# Fitting a helical minibinder to a cupin domain

The target is a cupin type-2 domain-containing protein from the TACK group: MKALGELFNIFNKPEYVVRPGIRLRPIYYTDVFMVILFVIEDEVPLHRHLSIQFGLILDGEAIFKIGDREFKVSGNTFYYIPSNVEHSVKVLKKPLYALDFFIPPREDYMKYFKNRSSL

The starting design is a 91-residue, three-helix minibinder: NKKSKELLKFAEEKEKELEELFKKGPFDDKEYLKVFKFVVKLAEKAEKILKEEIKEGESSSEEIKQSRQLALFLLQDLIKKLREQIKKLEQ

This is the structural model for those sequences.
């Protein structure tokens, strides 16, 4: 995973702390969707959001709870989270690297795309 | 703008078609296949949007152009891997 961090650094995609144990790199967004790389150490608490989310685990292992369903995920595992469905993540092998797409863009993550001109 | 509304409408309509499936417990392979085929189509529509932005965005800053290319690369890799998983589920 060191090589992934170097790739995102070369593309000037800085890493921000969302909360303790949850970091993200903002990749790009359009009017329609947003692309974020998450790095998760321990867990993502139960939450929900309007944006649908699909993603791919790049490395690590975790249990995703999506609605009433649980899924064990690891590298190259795909997942989909419907609009407004509660979900949480418990990391088993840290850190978990998750590439996420949100449709529409998450408004609460817009602040991490600081300075539109620098994108 | 028009592309944004079309993609969001498509996503909403397809979620309604899969609503009962999302309410159920653990998915079997046939249910995973339905979800993955839906998401592939959604990702392909997002890919078209990025390709159009690349064509239309020659005047954008180099940083924005590079970010589009990175996003496109990541999305195309995801689509490739998802199609491979679909093929496995269909076997």
């Amino acid at each position: 995973m060191k090589a992934l961090g170097e790739l995102f650094n070369i593309f000037n995609k800085p890493e921000y702390v969302v909360r303790p144990g949850i970091r993200l790199r903002p990749i790009y967004y359009t009017d329609v969707f947003m692309v974020i790389l998450f790095v998760i150490e321990d867990e993502v608490p139960l939450h929900r959001h309007l944006s649908i989310q699909f993603g791919l685990i790049l490395d690590g292992e975790a249990i995703f709870k999506i609605g009433d369903r649980e899924f064990k995920v690891s590298g190259n595992t795909f997942y989909y989270i419907p609009s407004n469905v509660e979900h949480s993540v418990k990391v088993l092998k840290k850190p978990l690297y998750a590439l996420d797409f949100f449709i529409p863009p998450r408004e609460d993550y817009m602040k991490y795309f600081k300075n539109r001109s620098s994108l | 703008n028009k592309k944004s509304k079309e993609l969001l409408k498509f996503a909403e309509e397809k979620e309604k078609e899969l609503e009962e499936l999302f309410k159920k417990g653990p998915f079997d392979d046939k249910e995973y296949l339905k979800v993955f085929k839906f998401v592939v189509k959604l990702a392909e529509k997002a890919e078209k949007i990025l390709k159009e932005e690349i064509k239309e965005g020659e005047s954008s800053s180099e940083e924005i152009k590079q970010s589009r290319q990175l996003a496109l690369f990541l999305l195309q890799d995801l689509i490739k891997k998802l199609r491979e998983q679909i093929k496995k589920l269909e076997q």

The site is largely a face of the target's strands, rich in aromatic side chains: Tyr28, Phe54, Phe78, Tyr80 and Phe101. Around it lie helical Phe8 and Phe11, loop residues Val32 and Phe33, and charged Arg69.

All structures and binding effects here come from computational prediction, not from measurement. Each trial alters the working design, meaning the best binder so far.

## 1. Position 53

Methionine goes in place of Glu53, a second-helix residue that hydrogen-bonds to the target's Tyr28 and rests against Thr30. Binding-wise, the variant is predicted to be severely impaired. No reliable bound arrangement emerges, so there are no new contacts to read. This spot may need a charged, hydrogen-bonding group, which methionine lacks.

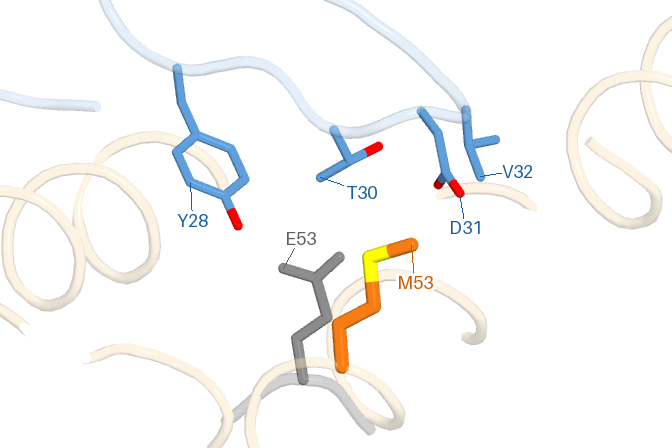
Methionine (orange) in place of Glu53 (gray), with target residues Tyr28, Thr30, Asp31 and Val32 in blue. Here and below, any dashes link polar atoms that lie close in one sampled model; some don't hold up in repeat predictions, and the text doesn't count them.

## 2. Positions 70 and 82

The third helix takes isoleucine in place of Leu70, which touches the target's Phe8, Phe11, Lys13 and Ile27, and tyrosine in place of Leu82, which touches its Phe78. The predicted effect on binding is strongly detrimental.

Tyr82 keeps its partner and adds a hydrogen bond to the target's Gly55 backbone, but Ile70 trades four partners for Ile10 alone. Isoleucine branches nearer the backbone and may fit poorly, though either replacement could be responsible.

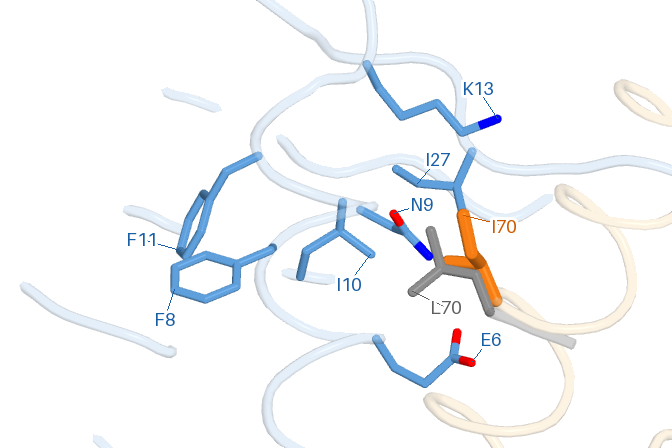
Isoleucine in place of Leu70, near the target's Phe8, Ile10, Phe11, Lys13 and Ile27.

## 3. Positions 53 and 71

Here threonine stands in place of Glu53 and serine in place of third-helix Ala71. Both original residues contact the target's Tyr28. Set against the working design, the variant's modelled binding is far inferior.

The binder shifts, losing two backbone hydrogen bonds to the target's Arg69, and both new side chains only graze the surface. Given the first trial, losing Glu53 is the likelier cause.

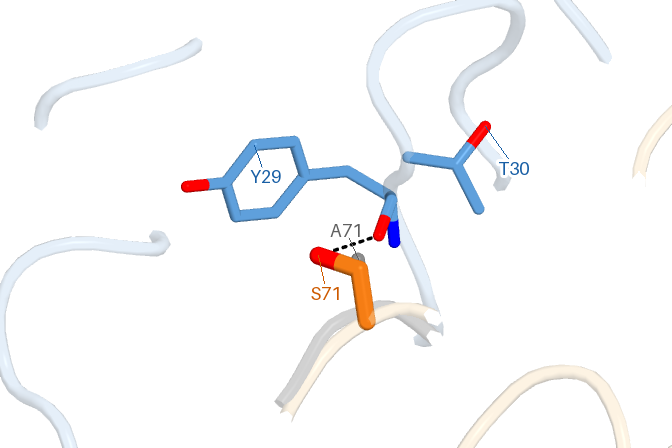
Serine in place of Ala71 near the target's Tyr29 and Thr30, with the old binder overlaid on the new pose.

## 4. Positions 64 and 78

The third helix receives valine in place of Ile64, which skims the target, and alanine in place of Leu78, which meets the target's Phe54, Phe78 and Phe101. The pair is predicted to make the binder neither tighter nor looser.

Ala78 retains only the target's Phe78. Val64 reaches its Leu119, and the binder's Glu31 gains a salt bridge to Arg69. Either these gains compensate or the leucine contributes little.

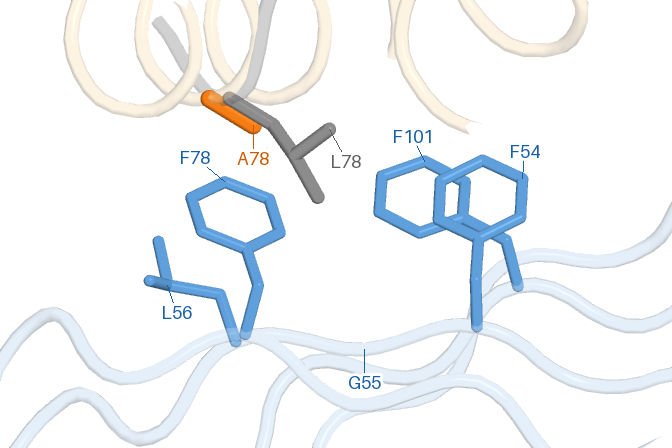
Alanine in place of Leu78, facing the target's Phe54, Phe78 and Phe101.

## 5. Position 63

Aspartate goes in place of Glu63, a third-helix residue in faint contact with the target's Asn12 and Ser117. Predicted binding is unchanged. The shorter acid has no lasting partner, but there was probably little to lose.

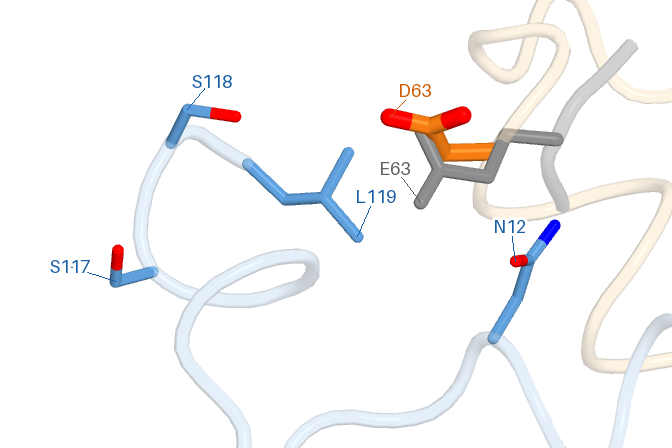
Aspartate in place of Glu63, near the target's Asn12 and Ser117.

## 6. Position 66

This trial puts methionine in place of Gln66, which brushes the target's Phe11 from the third helix. The computed effect on binding is favorable, and this becomes the working design.

Met66 settles against Phe11. A flexible, nonpolar side chain probably covers that ring better than a polar amide does.

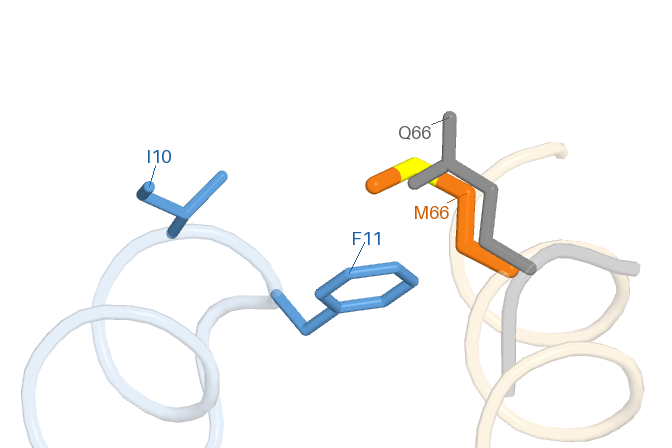
Methionine in place of Gln66, beside the target's Ile10 and Phe11.

## 7. Position 81

Tryptophan goes in place of Lys81, a third-helix residue now lying against the target's Phe78. Compared with the working design, predicted binding is far inferior.

Trp81 keeps that contact and adds the target's Met1, but the second helix loses contacts with Phe33 and Phe54, and a backbone hydrogen bond to Arg69 disappears. The bulky ring may disturb how the whole binder sits.

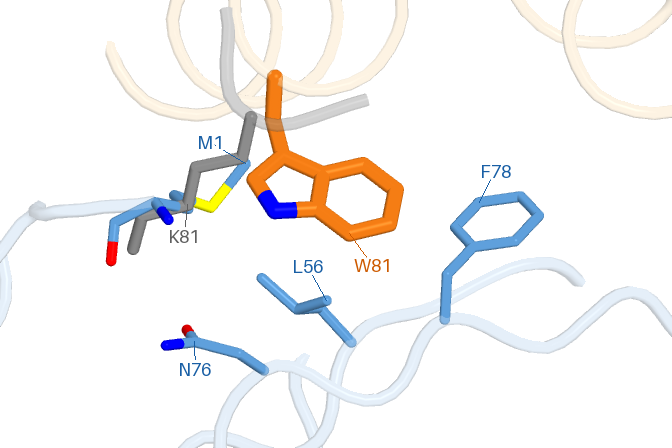
Tryptophan in place of Lys81, near the target's Met1, Asn76 and Phe78.

## 8. Positions 46 and 78

The replacements are isoleucine in place of second-helix Ala46, which touches the target's Phe33, and phenylalanine in place of Leu78, which touches three target phenylalanines. Together they are predicted to make a tighter binder, and both are carried forward.

Ile46 spans the target's Phe33, Phe54 and Ile103, while the new ring at 78 adds Gly55 and Leu56. Fuller nonpolar packing is a plausible explanation, but this trial cannot divide the credit.

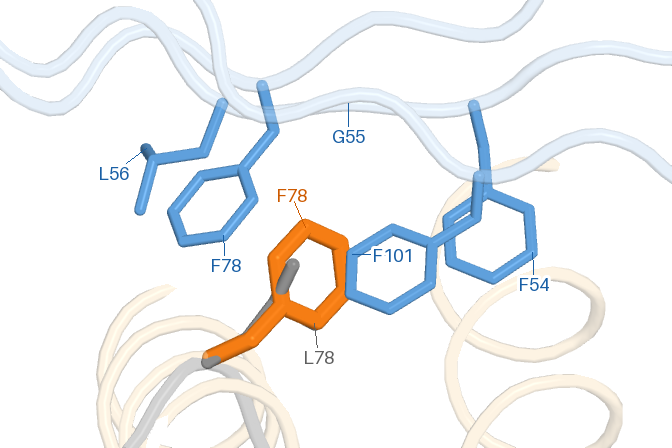
Phenylalanine in place of Leu78, among the target's Phe54, Gly55, Leu56, Phe78 and Phe101.

## 9. Positions 27 and 39

Tryptophan goes in place of Phe27, a loop residue against the target's Arg69, and methionine in place of second-helix Val39, which meets its Phe54 and Tyr80. Modelled binding is improved, and both join the working design.

Trp27 stays against Arg69, offering the positive charge a broader ring. Met39 keeps both partners and extends to the target's Phe78 and Tyr79. Either change, or both, could account for the gain.

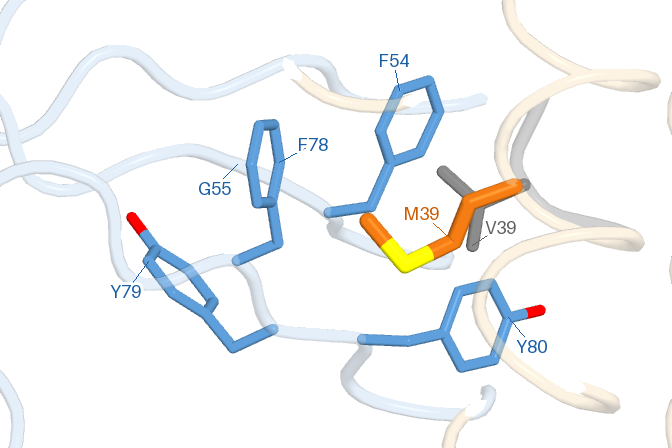
Methionine in place of Val39, beside the target's Phe54, Phe78, Tyr79 and Tyr80.

## 10. Positions 8 and 36

Next come phenylalanine in place of first-helix Leu8, which touches the target's Pro104, and leucine in place of second-helix Phe36, which touches its Phe78. The predicted effect is neutral, so neither is kept.

Both contacts survive and the new ring adds the target's Ile52 and Ser83, but the binder's Glu15 loses its hydrogen bond to the Ser83 backbone. Gains and losses may cancel.

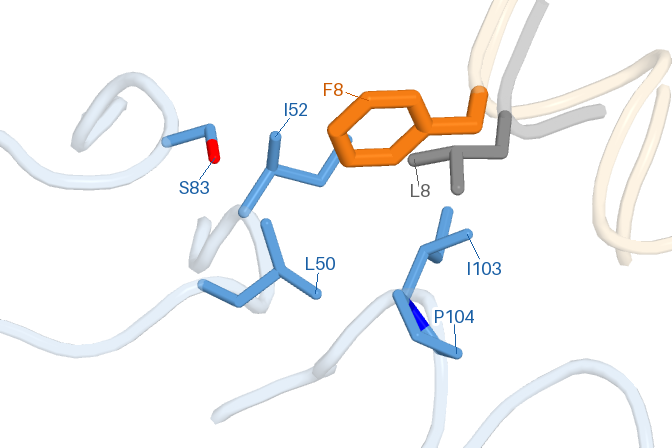
Phenylalanine in place of Leu8, near the target's Ile52, Ser83 and Pro104.

## 11. Positions 25 and 50

Threonine stands in place of Gly25, a loop residue grazing the target's Arg69, and glutamate in place of second-helix Leu50, which contacts its Tyr28 and Phe33. Computed binding is indistinguishable from the working design's.

Thr25 leans on Arg69, and Glu50 hydrogen-bonds to the target's Thr30 while still touching Phe33. The binder's Glu53 loses its bond to Tyr28, so that bond is either compensated here or not the whole reason Glu53 matters.

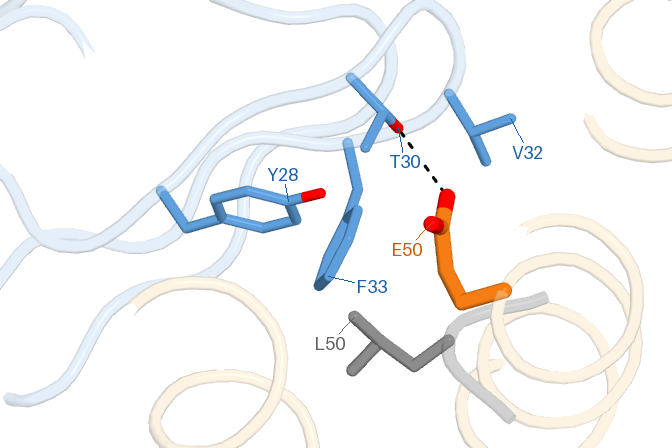
Glutamate in place of Leu50, near the target's Tyr28, Thr30 and Phe33.

## 12. Position 78

Leucine returns in place of the binder's Phe78, which touches five target residues. The reversal is predicted to leave binding neither tighter nor looser, and phenylalanine stays.

Leu78 keeps only the target's Phe78 and Phe101. This points toward Ile46 as the source of the gain in trial 8, although the binder has changed since then.

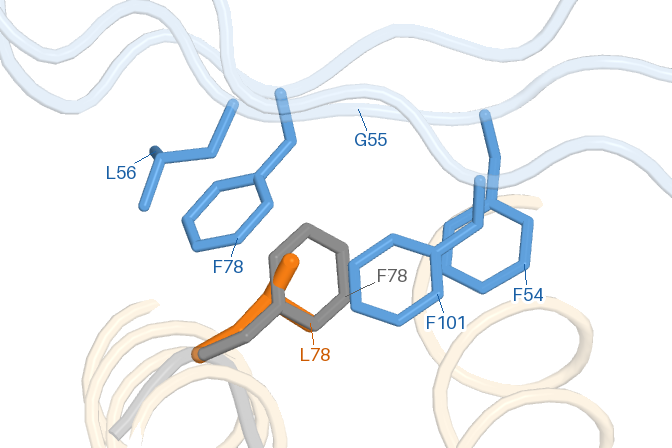
Leucine in place of the binder's Phe78, facing the target's Phe54, Phe78 and Phe101.

## 13. Position 36

Tryptophan goes in place of Phe36, whose sole partner is the target's Phe78. Binding-wise, the variant is predicted to be unchanged. The larger ring finds no further partner, and with leucine also tolerated, size seems unimportant here.

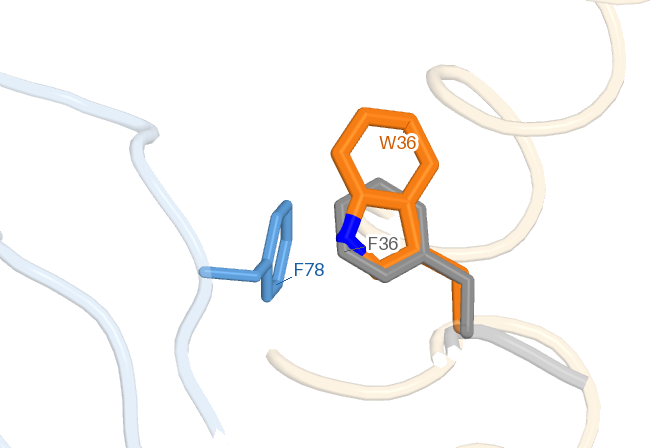
Tryptophan in place of Phe36, beside the target's Phe78.

## 14. Position 85

This trial has tyrosine in place of Gln85, which meets the target's Phe78 from late in the third helix. The modelled effect on binding is neutral. Tyr85 makes only glancing contact with that ring, suggesting a peripheral position.

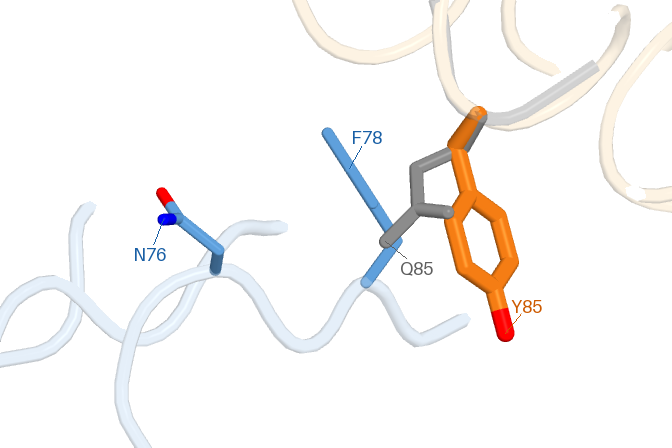
Tyrosine in place of Gln85, near the target's Asn76 and Phe78.

## 15. Positions 68 and 78

The third helix takes glutamine in place of Arg68, which hydrogen-bonds to the target's Tyr28, and tyrosine in place of the binder's Phe78, with its five partners. Predicted binding matches the working design's.

Gln68 preserves the hydrogen bond, so a positive charge appears unnecessary. Tyr78 keeps all five partners and bonds to the target's Gly55 backbone, perhaps only repaying the cost of taking its hydroxyl out of water.

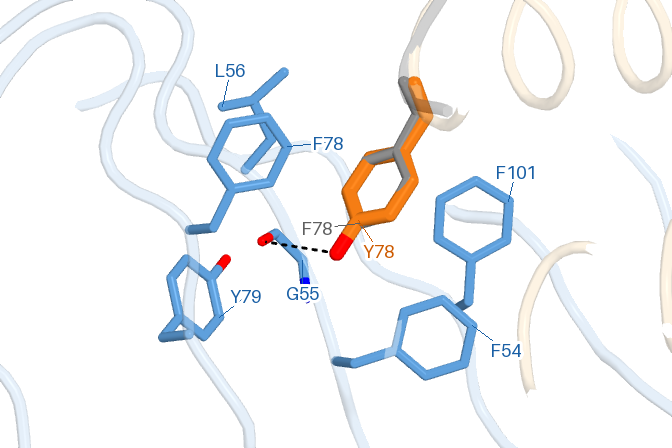
Tyrosine in place of the binder's Phe78, near the target's Phe54, Gly55, Leu56 and Phe101.

## 16. Position 71

Glycine goes in place of Ala71, whose methyl group touches the target's Tyr28. The binder is predicted to be neither tighter nor looser. Gly71 merely skims the target's Ile27, so the methyl seems dispensable, which adds to the case against Thr53 in trial 3.

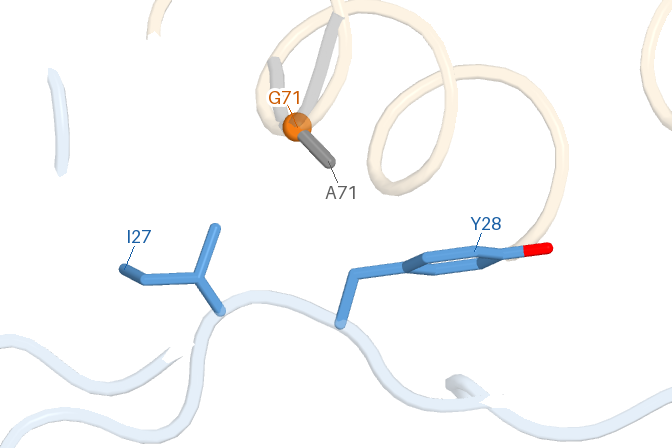
Glycine in place of Ala71, beside the target's Ile27 and Tyr28.

## 17. Positions 15 and 42

Valine stands in place of first-helix Glu15, which hydrogen-bonds to the target's Tyr80 and Ser83 backbone and touches Pro82. Phenylalanine stands in place of second-helix Leu42, which meets the target's Phe54 and Tyr80. Predicted binding is severely impaired.

Val15 touches only Tyr80 and makes neither hydrogen bond, while Phe42 adds the target's Ile52 and Ile103. Lost polar bonds or crowding by the ring could explain the drop.

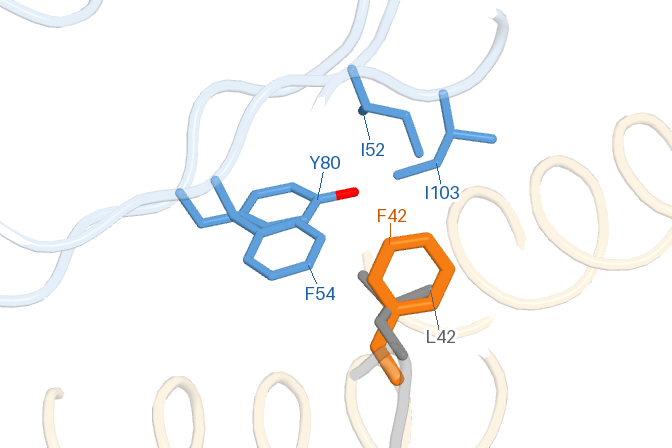
Phenylalanine in place of Leu42, among the target's Ile52, Phe54, Tyr80 and Ile103.

## What this target wants

The best design is the one from trial 9: NKKSKELLKFAEEKEKELEELFKKGPWDDKEYLKVFKFMVKLAEKIEKILKEEIKEGESSSEEIKMSRQLALFLLQDFIKKLREQIKKLEQ

It carries Trp27, Met39, Ile46, Met66 and Phe78. Its interface is confidently modelled, and its predicted binding is far better than the starting design's.

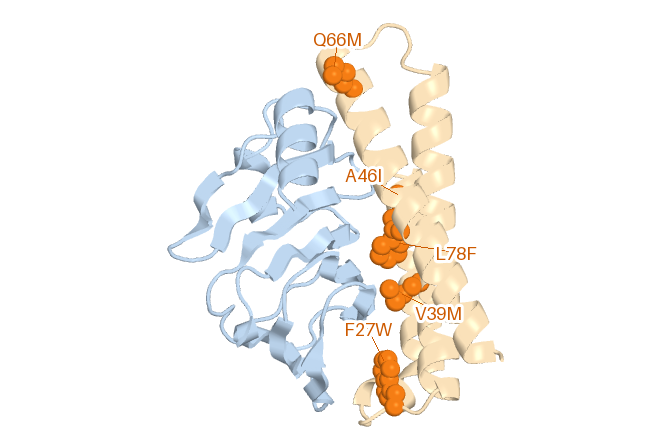
The final complex, with the target pale blue, the binder pale orange and the changed side chains as orange spheres.

The predictions favor nonpolar side chains that cover the target's aromatic residues. Met66 against the target's Phe11 is the one gain traced to a single replacement. Ile46 between its Phe33 and Phe54, Met39 along Phe78 to Tyr80, and Trp27 against Arg69 each come from a favorable pair. Binder position 78 accepts leucine, phenylalanine or tyrosine, and positions 36 and 85 show no benefit from larger rings.

The predictions also favor keeping the binder's Glu53 near the target's Tyr28 and, on evidence from paired replacements, Glu15 by Tyr80 and Leu70 by Phe8 and Phe11. They argue against tryptophan at binder position 81 and leave large rings at 42 and 82 suspect, even though all three add contacts.